Q: The target is a MerR family transcriptional regulator from Leptolyngbya sp. FACHB-261: MRLTQILQPQLCISVSSIARFLGIPEQMICRYEHWPHQLFVHRKDRGGQLVSYRVFAEWVEACAKTIQACADLRVLEWLGQVIRAECQRFDYSEPVVEKWRQLWRQQHYQLRVTRALAAKTASTPSQGLGQS

The starting nanobody, numbered sequentially along its chain, is: EVQLVESGGGLVQPGRSLTLSCAASGFTFGRGLSGWYRQAPGKQRELVAAILFGATFYADSVKGRFTISRDNAKNSIYLQMNSLRPEDTALYYCAASEPPRSSFQYWGQGTQVTVSS

The predicted pose of the binder on its target:
Amino acid sequence: MRLTQILQPQLCISVSSIARFLGIPEQMICRYEHWPHQLFVHRKDRGGQLVSYRVFAEWVEACAKTIQACADLRVLEWLGQVIRAECQRFDYSEPVVEKWRQLWRQQHYQLRVTRALAAKTASTPSQGLGQS
Amino acid sequence: EVQLVESGGGLVQPGRSLTLSCAASGFTFGRGLSGWYRQAPGKQRELVAAILFGATFYADSVKGRFTISRDNAKNSIYLQMNSLRPEDTALYYCAASEPPRSSFQYWGQGTQVTVSS
């Protein structure tokens, strides 16, 4: 599974972000659509054009939010592999890569703490209550 | 108040299929990680399948046999279980999380799946 398949369904790129990236006024944008692999933009001055999602801050933030939404250690480890493959295929700035790496490490640490606490509680003897 | 209610468990013969459902109230699926865990007697609870935005994850032991899905209109997640085996016998739990929390906040009561001749 590719990072685009994970992030595209949740993306909401603003018209202001598109106009800023393209260097055009917002009024020049007739419409835009979140296609499966790229953003489609219909401009008054040029017709249709495709733009990579990767150029937008919303893309970077969607990945960050996805890391922070991983509530299971195995899913987070799998997501880390998807992001690593993404960074090998596309040229990201070091600040973006480091942001994602730091958020991943922080989330990984939190989930390991949660699992350790659950394991410690499960090994405590109980009297007729649930056992793991 | 949040409730997750599982249904669809039962006793089935090996090779048969079941569909588990988990309906939510007081909570909306799709904003965080949701999924299915199972626990057999004397074993550790294990993740079976999870869904996060456009992504699905499966444990190796169920990959190709089980399918997780989400229906936003019914505010529910499902687990389609095909080609069931005796080792799939367990209590199946629905779990859900809501950002910014880092762990699952909501758990169902569980539904029993028993695969036996």
């Amino acid at each position: 599974m590719r990072l685009t398949q994970i992030l595209q369904p949740q993306l909401c790129i603003s018209v202001s972000s598109i106009a800023r990236f393209l260097g055009i006024p917002e009024q020049m944008i007739c419409r835009y659509e979140h296609w499966p692999h790229q953003l489609f933009v219909h401009r008054k001055d040029r017709g249709g054009q495709l733009v990579s999602y990767r150029v937008f801050a919303e893309w970077v933030e969607a990945c960050a939010k996805t890391i922070q939404a991983c509530a299971d250690l195995r899913v987070l480890e799998w997501l880390g592999q998807v992001i690593r493959a993404e960074c090998q295929r596309f040229d990201y700035s070091e600040p973006v890569v480091e942001k994602w790496r730091q958020l991943w490490r922080q989330q990984h640490y939190q989930l390991r703490v949660t699992r350790a606490l659950a394991a410690k509680t499960a090994s405590t003897p109980s009297q007729g209550l649930g056992q793991s | 108040e949040v409730q997750l209610v599982e249904s669809g468990g039962g006793l089935v013969q090996p090779g048969r299929s079941l569909t588990l459902s988990c309906a939510a109230s007081g909570f909306t699926f799709g904003r965080g990680l949701s999924g299915w865990y199972r626990q057999a007697p004397g074993k550790q609870r294990e993740l079976v399948a999870a869904i996060l935005f456009g992504a699905t994850f499966y444990a190796d032991s169920v990959k190709g046999r089980f399918t997780i899905s989400r229906d936003n209109a019914k505010n529910s997640i499902y687990l389609q279980m095909n080609s069931l085996r005796p080792e799939d016998t367990a209590l199946y739990y629905c779990a859900a999380s809501e950002p910014p929390r880092s762990s699952f906040q909501y758990w169902g009561q569980g539904t029993q799946v028993t695969v036996s001749s």

A: The structures and binding effects, however plausible, are computed rather than measured.

Q: True or false: the nanobody with L33S, P99I and S102P would outperform the starting design.

A: False, it is predicted to underperform badly. Originally, L33 rests against the target's A71, D72 and V75, while binder residues P99 and S102 make only glancing contact. The variant has no reliable modelled placement, and no single substitution can be blamed.

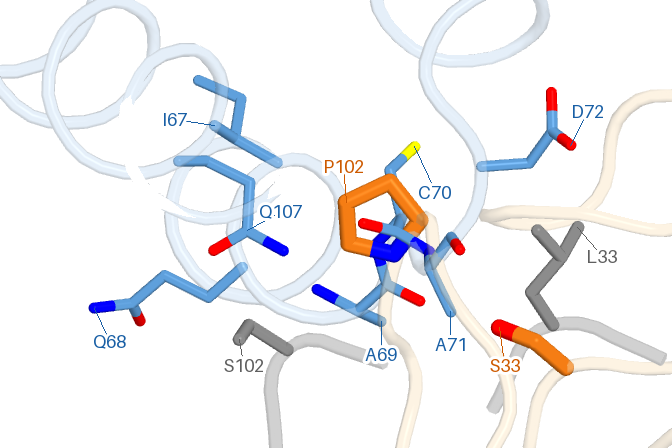
S102P and L33S are overlaid on the earlier pose near target A69, A71 and D72, with old side chains gray, new ones orange and target residues blue. The close-ups each come from a single predicted structure, whose polar contacts are dashed; the text counts only contacts that most of the models share.

Q: Tell me what L33S, S102P and F104Y do to affinity.

A: They lower predicted affinity. P102 meets target Q110, Y104 keeps target A71, and the binder's L52 gains target C70. However, serine gives up leucine's packing against target A71, D72 and V75, which may outweigh those additions.

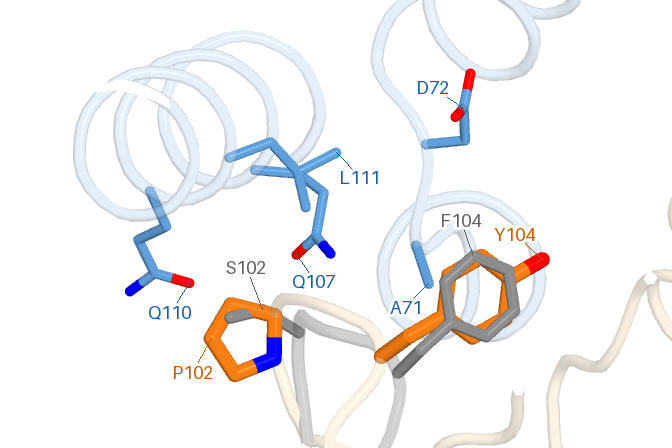
S102P and F104Y are shown with target A71, Q107 and Q110.

Q: Would G32D be a gain or a loss for binding?

A: A predicted loss. Glycine and aspartate at this CDR1 position both just brush target A69, so the contacts don't explain it.

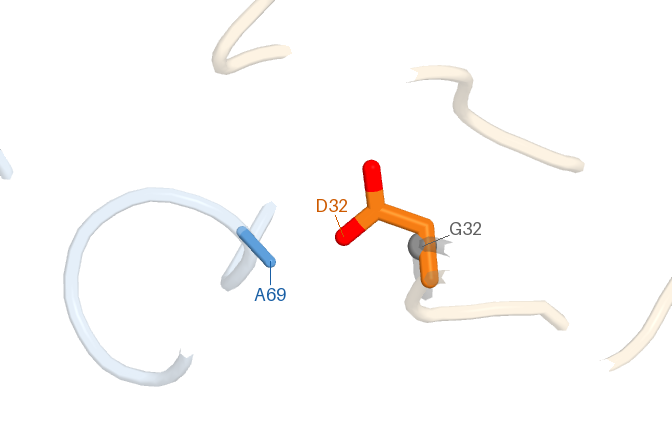
G32D is shown beside target A69.

Q: True or false: A55R would bind better than the working design.

A: False, it is expected to do far worse. In CDR2, A55 tucks against target I6 and W78, whereas the variant cannot be placed with confidence. A long, charged arginine probably fits poorly against these hydrophobic residues.

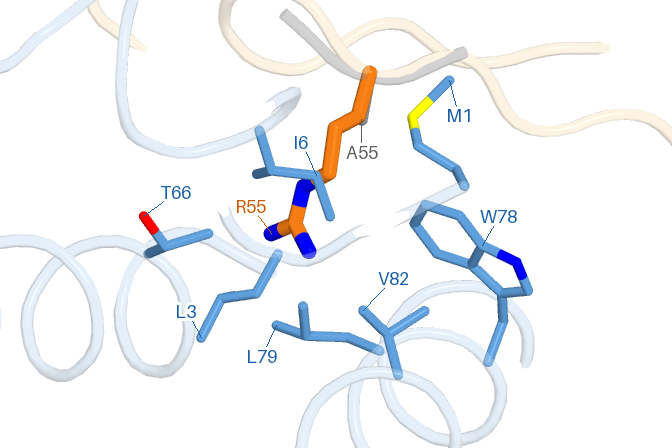
A55R is overlaid on the earlier pose near target I6, W78 and L79.

Q: What does G54A do to affinity?

A: It leaves predicted affinity about unchanged, so glycine stays. This CDR2 glycine skims the target's N-terminal region, and alanine's methyl settles against target P9, apparently fitting without adding much.

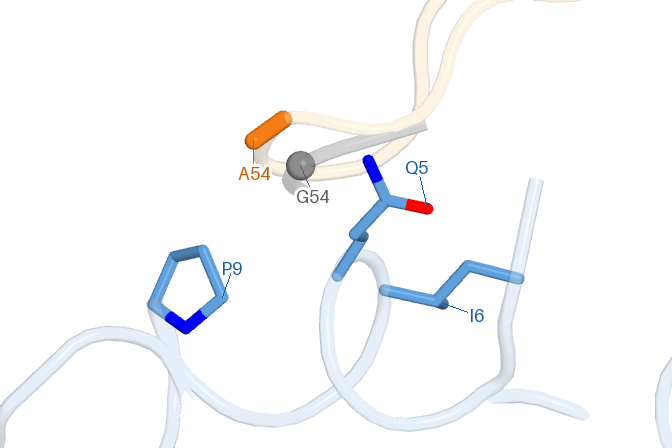
G54A is shown with target Q5, I6 and P9.

Q: Would L33R, F53S and T56V together be a gain or a loss?

A: A large predicted loss, with no dependable pose. The step removes the leucine against target A71, D72 and V75 and the ring against target Q10 and T66; the binder's T56 has little contact to lose. Sacrificing hydrophobic packing is a plausible cause, though the effects can't be separated.

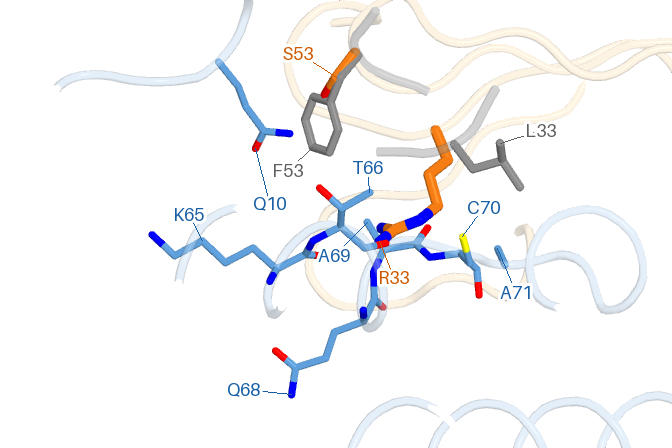
L33R and F53S are overlaid on the earlier pose near target Q10, T66 and A71.

Q: True or false: G32N would outperform the working design.

A: False, its computed binding is weaker. Glycine's faint contact with target A69 disappears. Since aspartate also does worse, the loop may need glycine's backbone freedom.

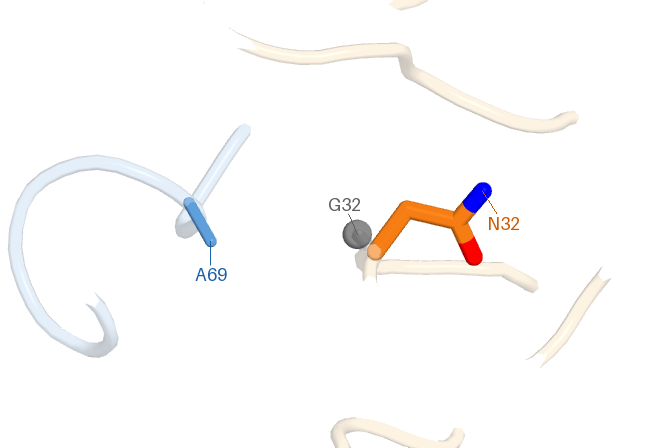
G32N is shown with target A69.

Q: Tell me what S102L does to affinity.

A: It lowers it sharply in the prediction. This CDR3 serine lightly touches target C70, A71, Q107, Q110 and L111. Leucine might crowd that spot, but without a trustworthy pose the reason is uncertain.

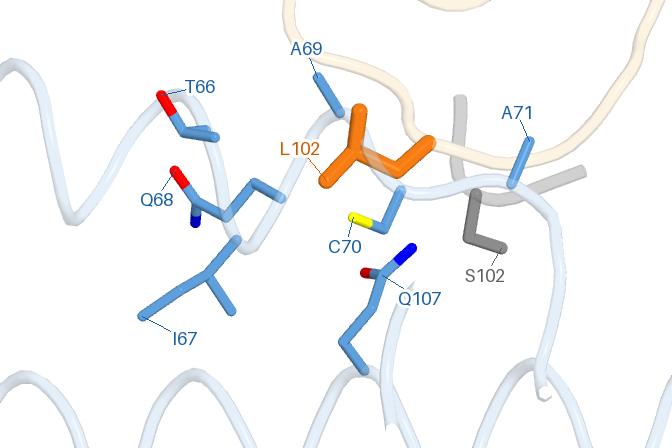
S102L is overlaid on the earlier pose near target C70, A71 and Q107.

Q: Is L33F a gain or a loss?

A: A predicted gain, and it enters the working design. Phenylalanine keeps leucine's contacts with target A71, D72 and V75 and adds target C70, which the binder's L52 now also reaches. The broader hydrophobic face seems to cover this target loop better.

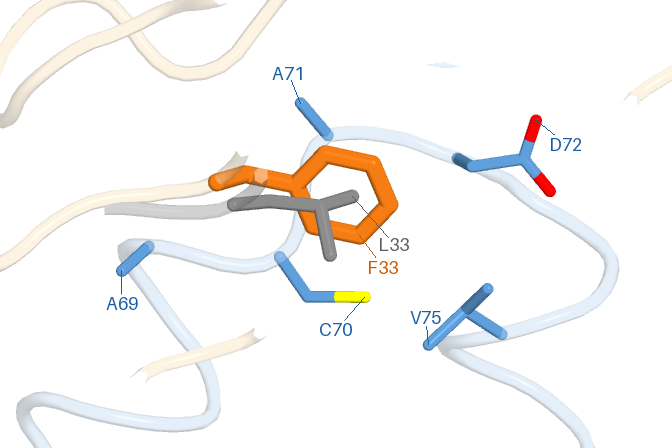
L33F is shown with target C70, A71, D72 and V75.

Q: True or false: F33Y would improve on that design.

A: False, modelled binding is much weaker. Tyrosine holds target A71 and V75 but loses C70 and D72. Its only addition is a hydroxyl, which may lack room or be costly to bury.

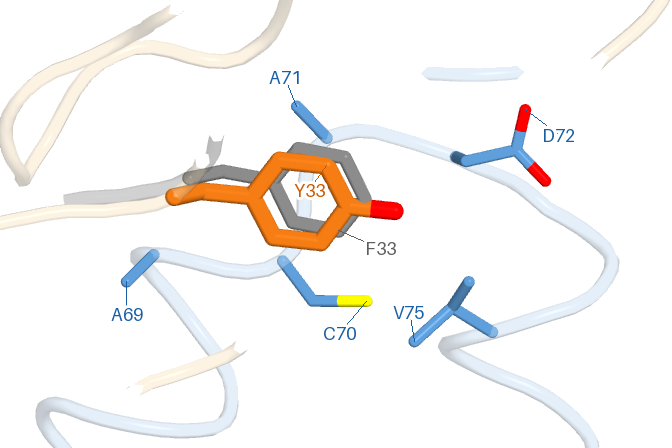
F33Y is shown among target C70, A71, D72 and V75.

Q: What does F33I do to affinity?

A: It lowers computed affinity. Isoleucine also loses target C70 and D72, and the binder's L52 comes away from C70. Binder R101 gains backbone hydrogen bonds involving target Q68 and Q107, and binder S102 meets target Q110, but these apparently cannot replace the ring's coverage.

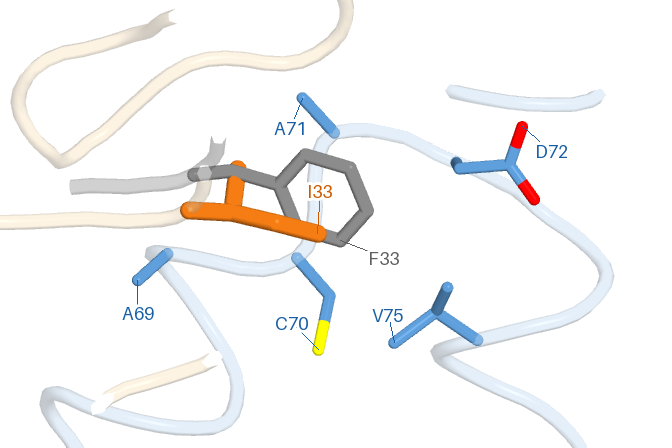
F33I is shown with target C70, A71, D72 and V75.

Q: Would R31G, S102P and F104Y be a gain or a loss?

A: An expected loss. Binder position 31 has no lasting contact either way, and position 102 still only grazes the target. Y104 loses phenylalanine's packing against target A71, which may contribute, although this step doesn't isolate it.

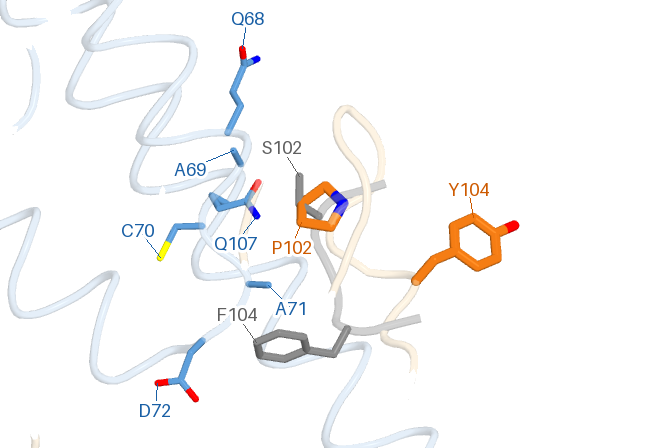
S102P and F104Y are shown near target C70, A71 and Q107.

Q: True or false: L52V would outperform the working design.

A: False, it is predicted to fall far behind. L52 in CDR2 lies against target T66, A69 and C70, while valine merely skims target T66 and V75. One carbon shorter, it probably lacks the reach.

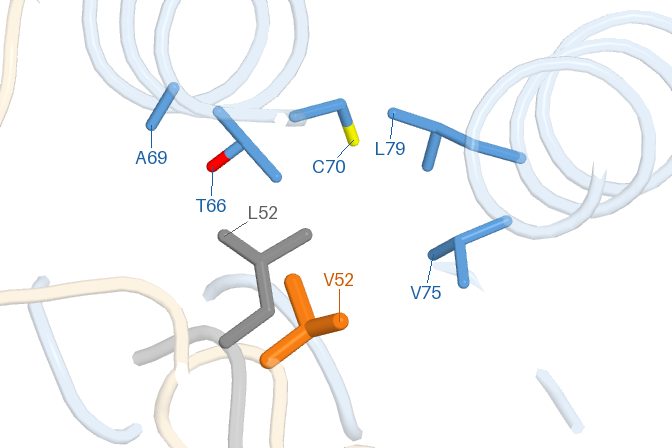
L52V is shown with target T66, A69, C70 and V75.

Q: Tell me what F33S does to affinity.

A: It greatly lowers predicted affinity. Packing across target C70, A71, D72 and V75 dwindles to light touches on A69 and A71. A small polar side chain likely leaves this patch uncovered.

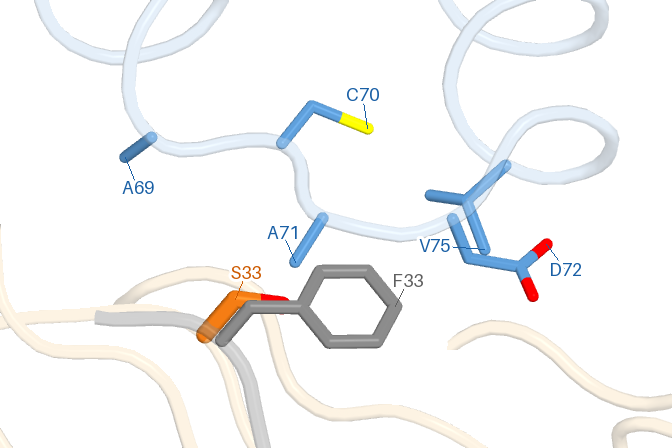
F33S is shown near target A69, A71, D72 and V75.

Q: Is T56F a gain or a loss?

A: A modelled loss. This CDR2 threonine hardly reaches target M1, and phenylalanine finds no stable partner. That small difference doesn't explain the drop.

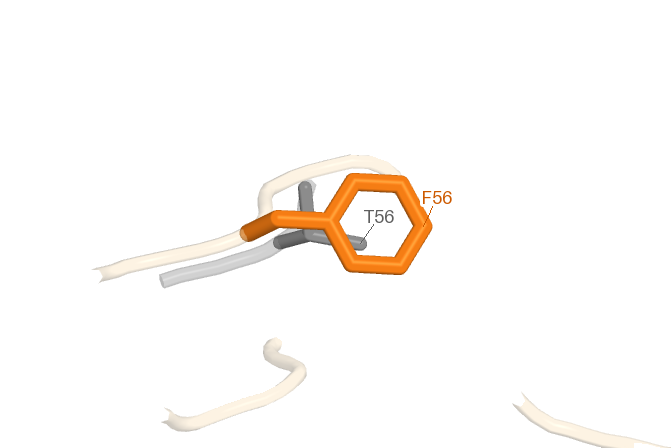
T56F is shown with no target residue close enough to draw.

Q: True or false: F53Q, S102Y and S103V together would improve binding.

A: False, predicted binding is far worse. Y102 gains packing with target Q107 and Q110, and V103 with target T114. Q53 keeps target Q10 and T66, but both it and binder L52 lose target A69. Loosening CDR2 may matter, as may bulk at binder position 102, given S102L.

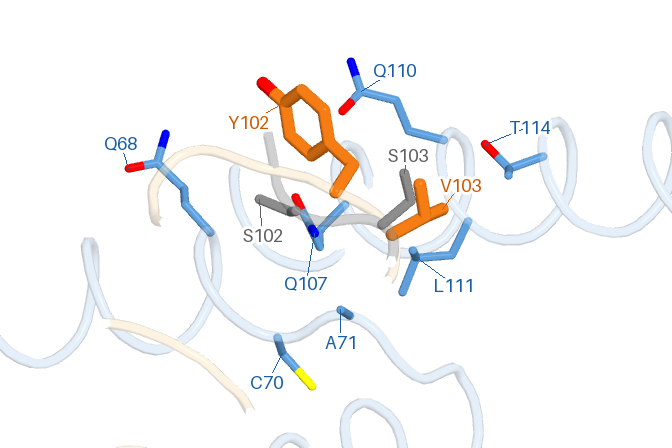
S102Y and S103V are shown with target Q107, Q110 and T114.

Q: What does Q105L do to affinity?

A: It raises predicted affinity, so L105 joins F33 in the working design. The CDR3 glutamine has no persistent contact, whereas leucine sits against target A71, plausibly extending the nonpolar cover over that loop.

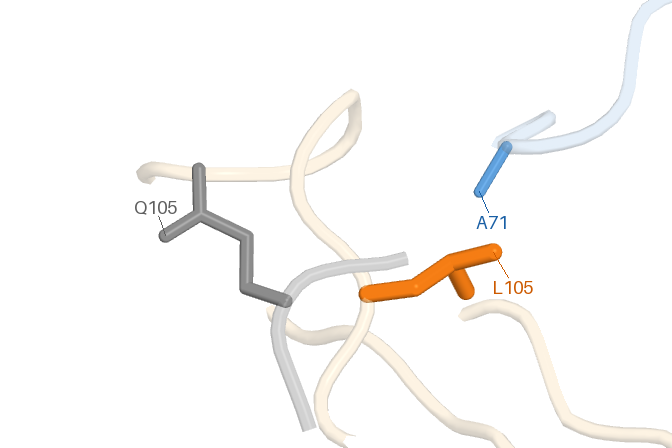
Q105L is shown beside target A71, with the old binder overlaid on the new pose.

Q: Would G54Y, S103I and F104Y be a gain or a loss?

A: A predicted gain, and all three are kept. Y54 lies against target P9 and Q10, where glycine offers little. I103 retains serine's contact with target Q110 and adds hydrophobic L111. Binder position 104 now has no steady contact with either ring, and binder A55 loses target W78. The added packing probably helps, but no substitution can be credited alone.

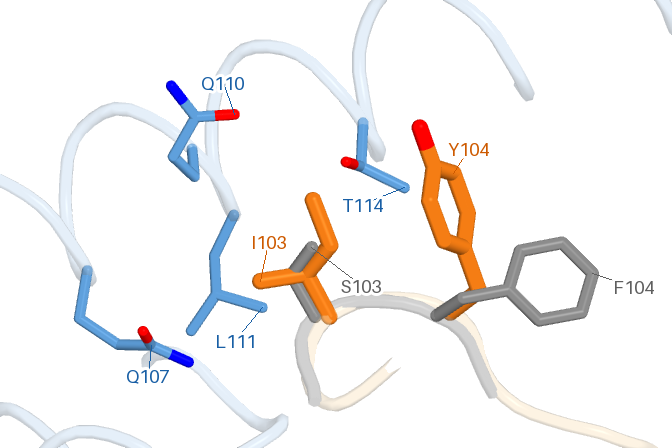
S103I and F104Y are shown with target Q107, Q110, L111 and T114.

Q: Which design is best overall?

A: The one carrying L33F, G54Y, S103I, F104Y and Q105L. It is predicted to bind far better than the start, with a confidently modelled interface: EVQLVESGGGLVQPGRSLTLSCAASGFTFGRGFSGWYRQAPGKQRELVAAILFYATFYADSVKGRFTISRDNAKNSIYLQMNSLRPEDTALYYCAASEPPRSIYLYWGQGTQVTVSS

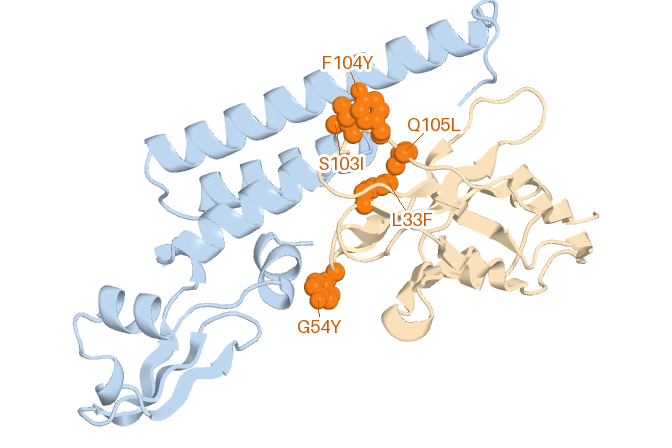
The whole final complex shows the target in pale blue and the binder in pale orange, with side chains that differ from the start as orange spheres.

Q: What does this target want from a binder?

A: The predictions favor hydrophobic cover over the target's stretch from A69 to V75. At binder position 33, phenylalanine does best of those tried, meeting target A71, D72 and V75. Leucine at 52 reaches target T66, A69 and C70, and leucine at 105 adds to the cover on target A71.

Around that core, the favored design has aromatic F53 and Y54 against target Q10, a small A55 against target I6, and nonpolar I103 against target Q110 and L111. Its small S102 hydrogen-bonds to the backbone of target Q68. The binder's framework Y37 hydrogen-bonds to target D72, its L47 rests on the same residue, and its F57 covers target R74, V75 and W78, though no step tests those three.

In the binder, the predictions argue against replacing G32 with aspartate or asparagine, shrinking F33 or giving it a hydroxyl, shortening L52, and placing arginine at 55, phenylalanine at 56 or leucine at 102. Extra contacts at the edge appear worthwhile only while the central packing holds.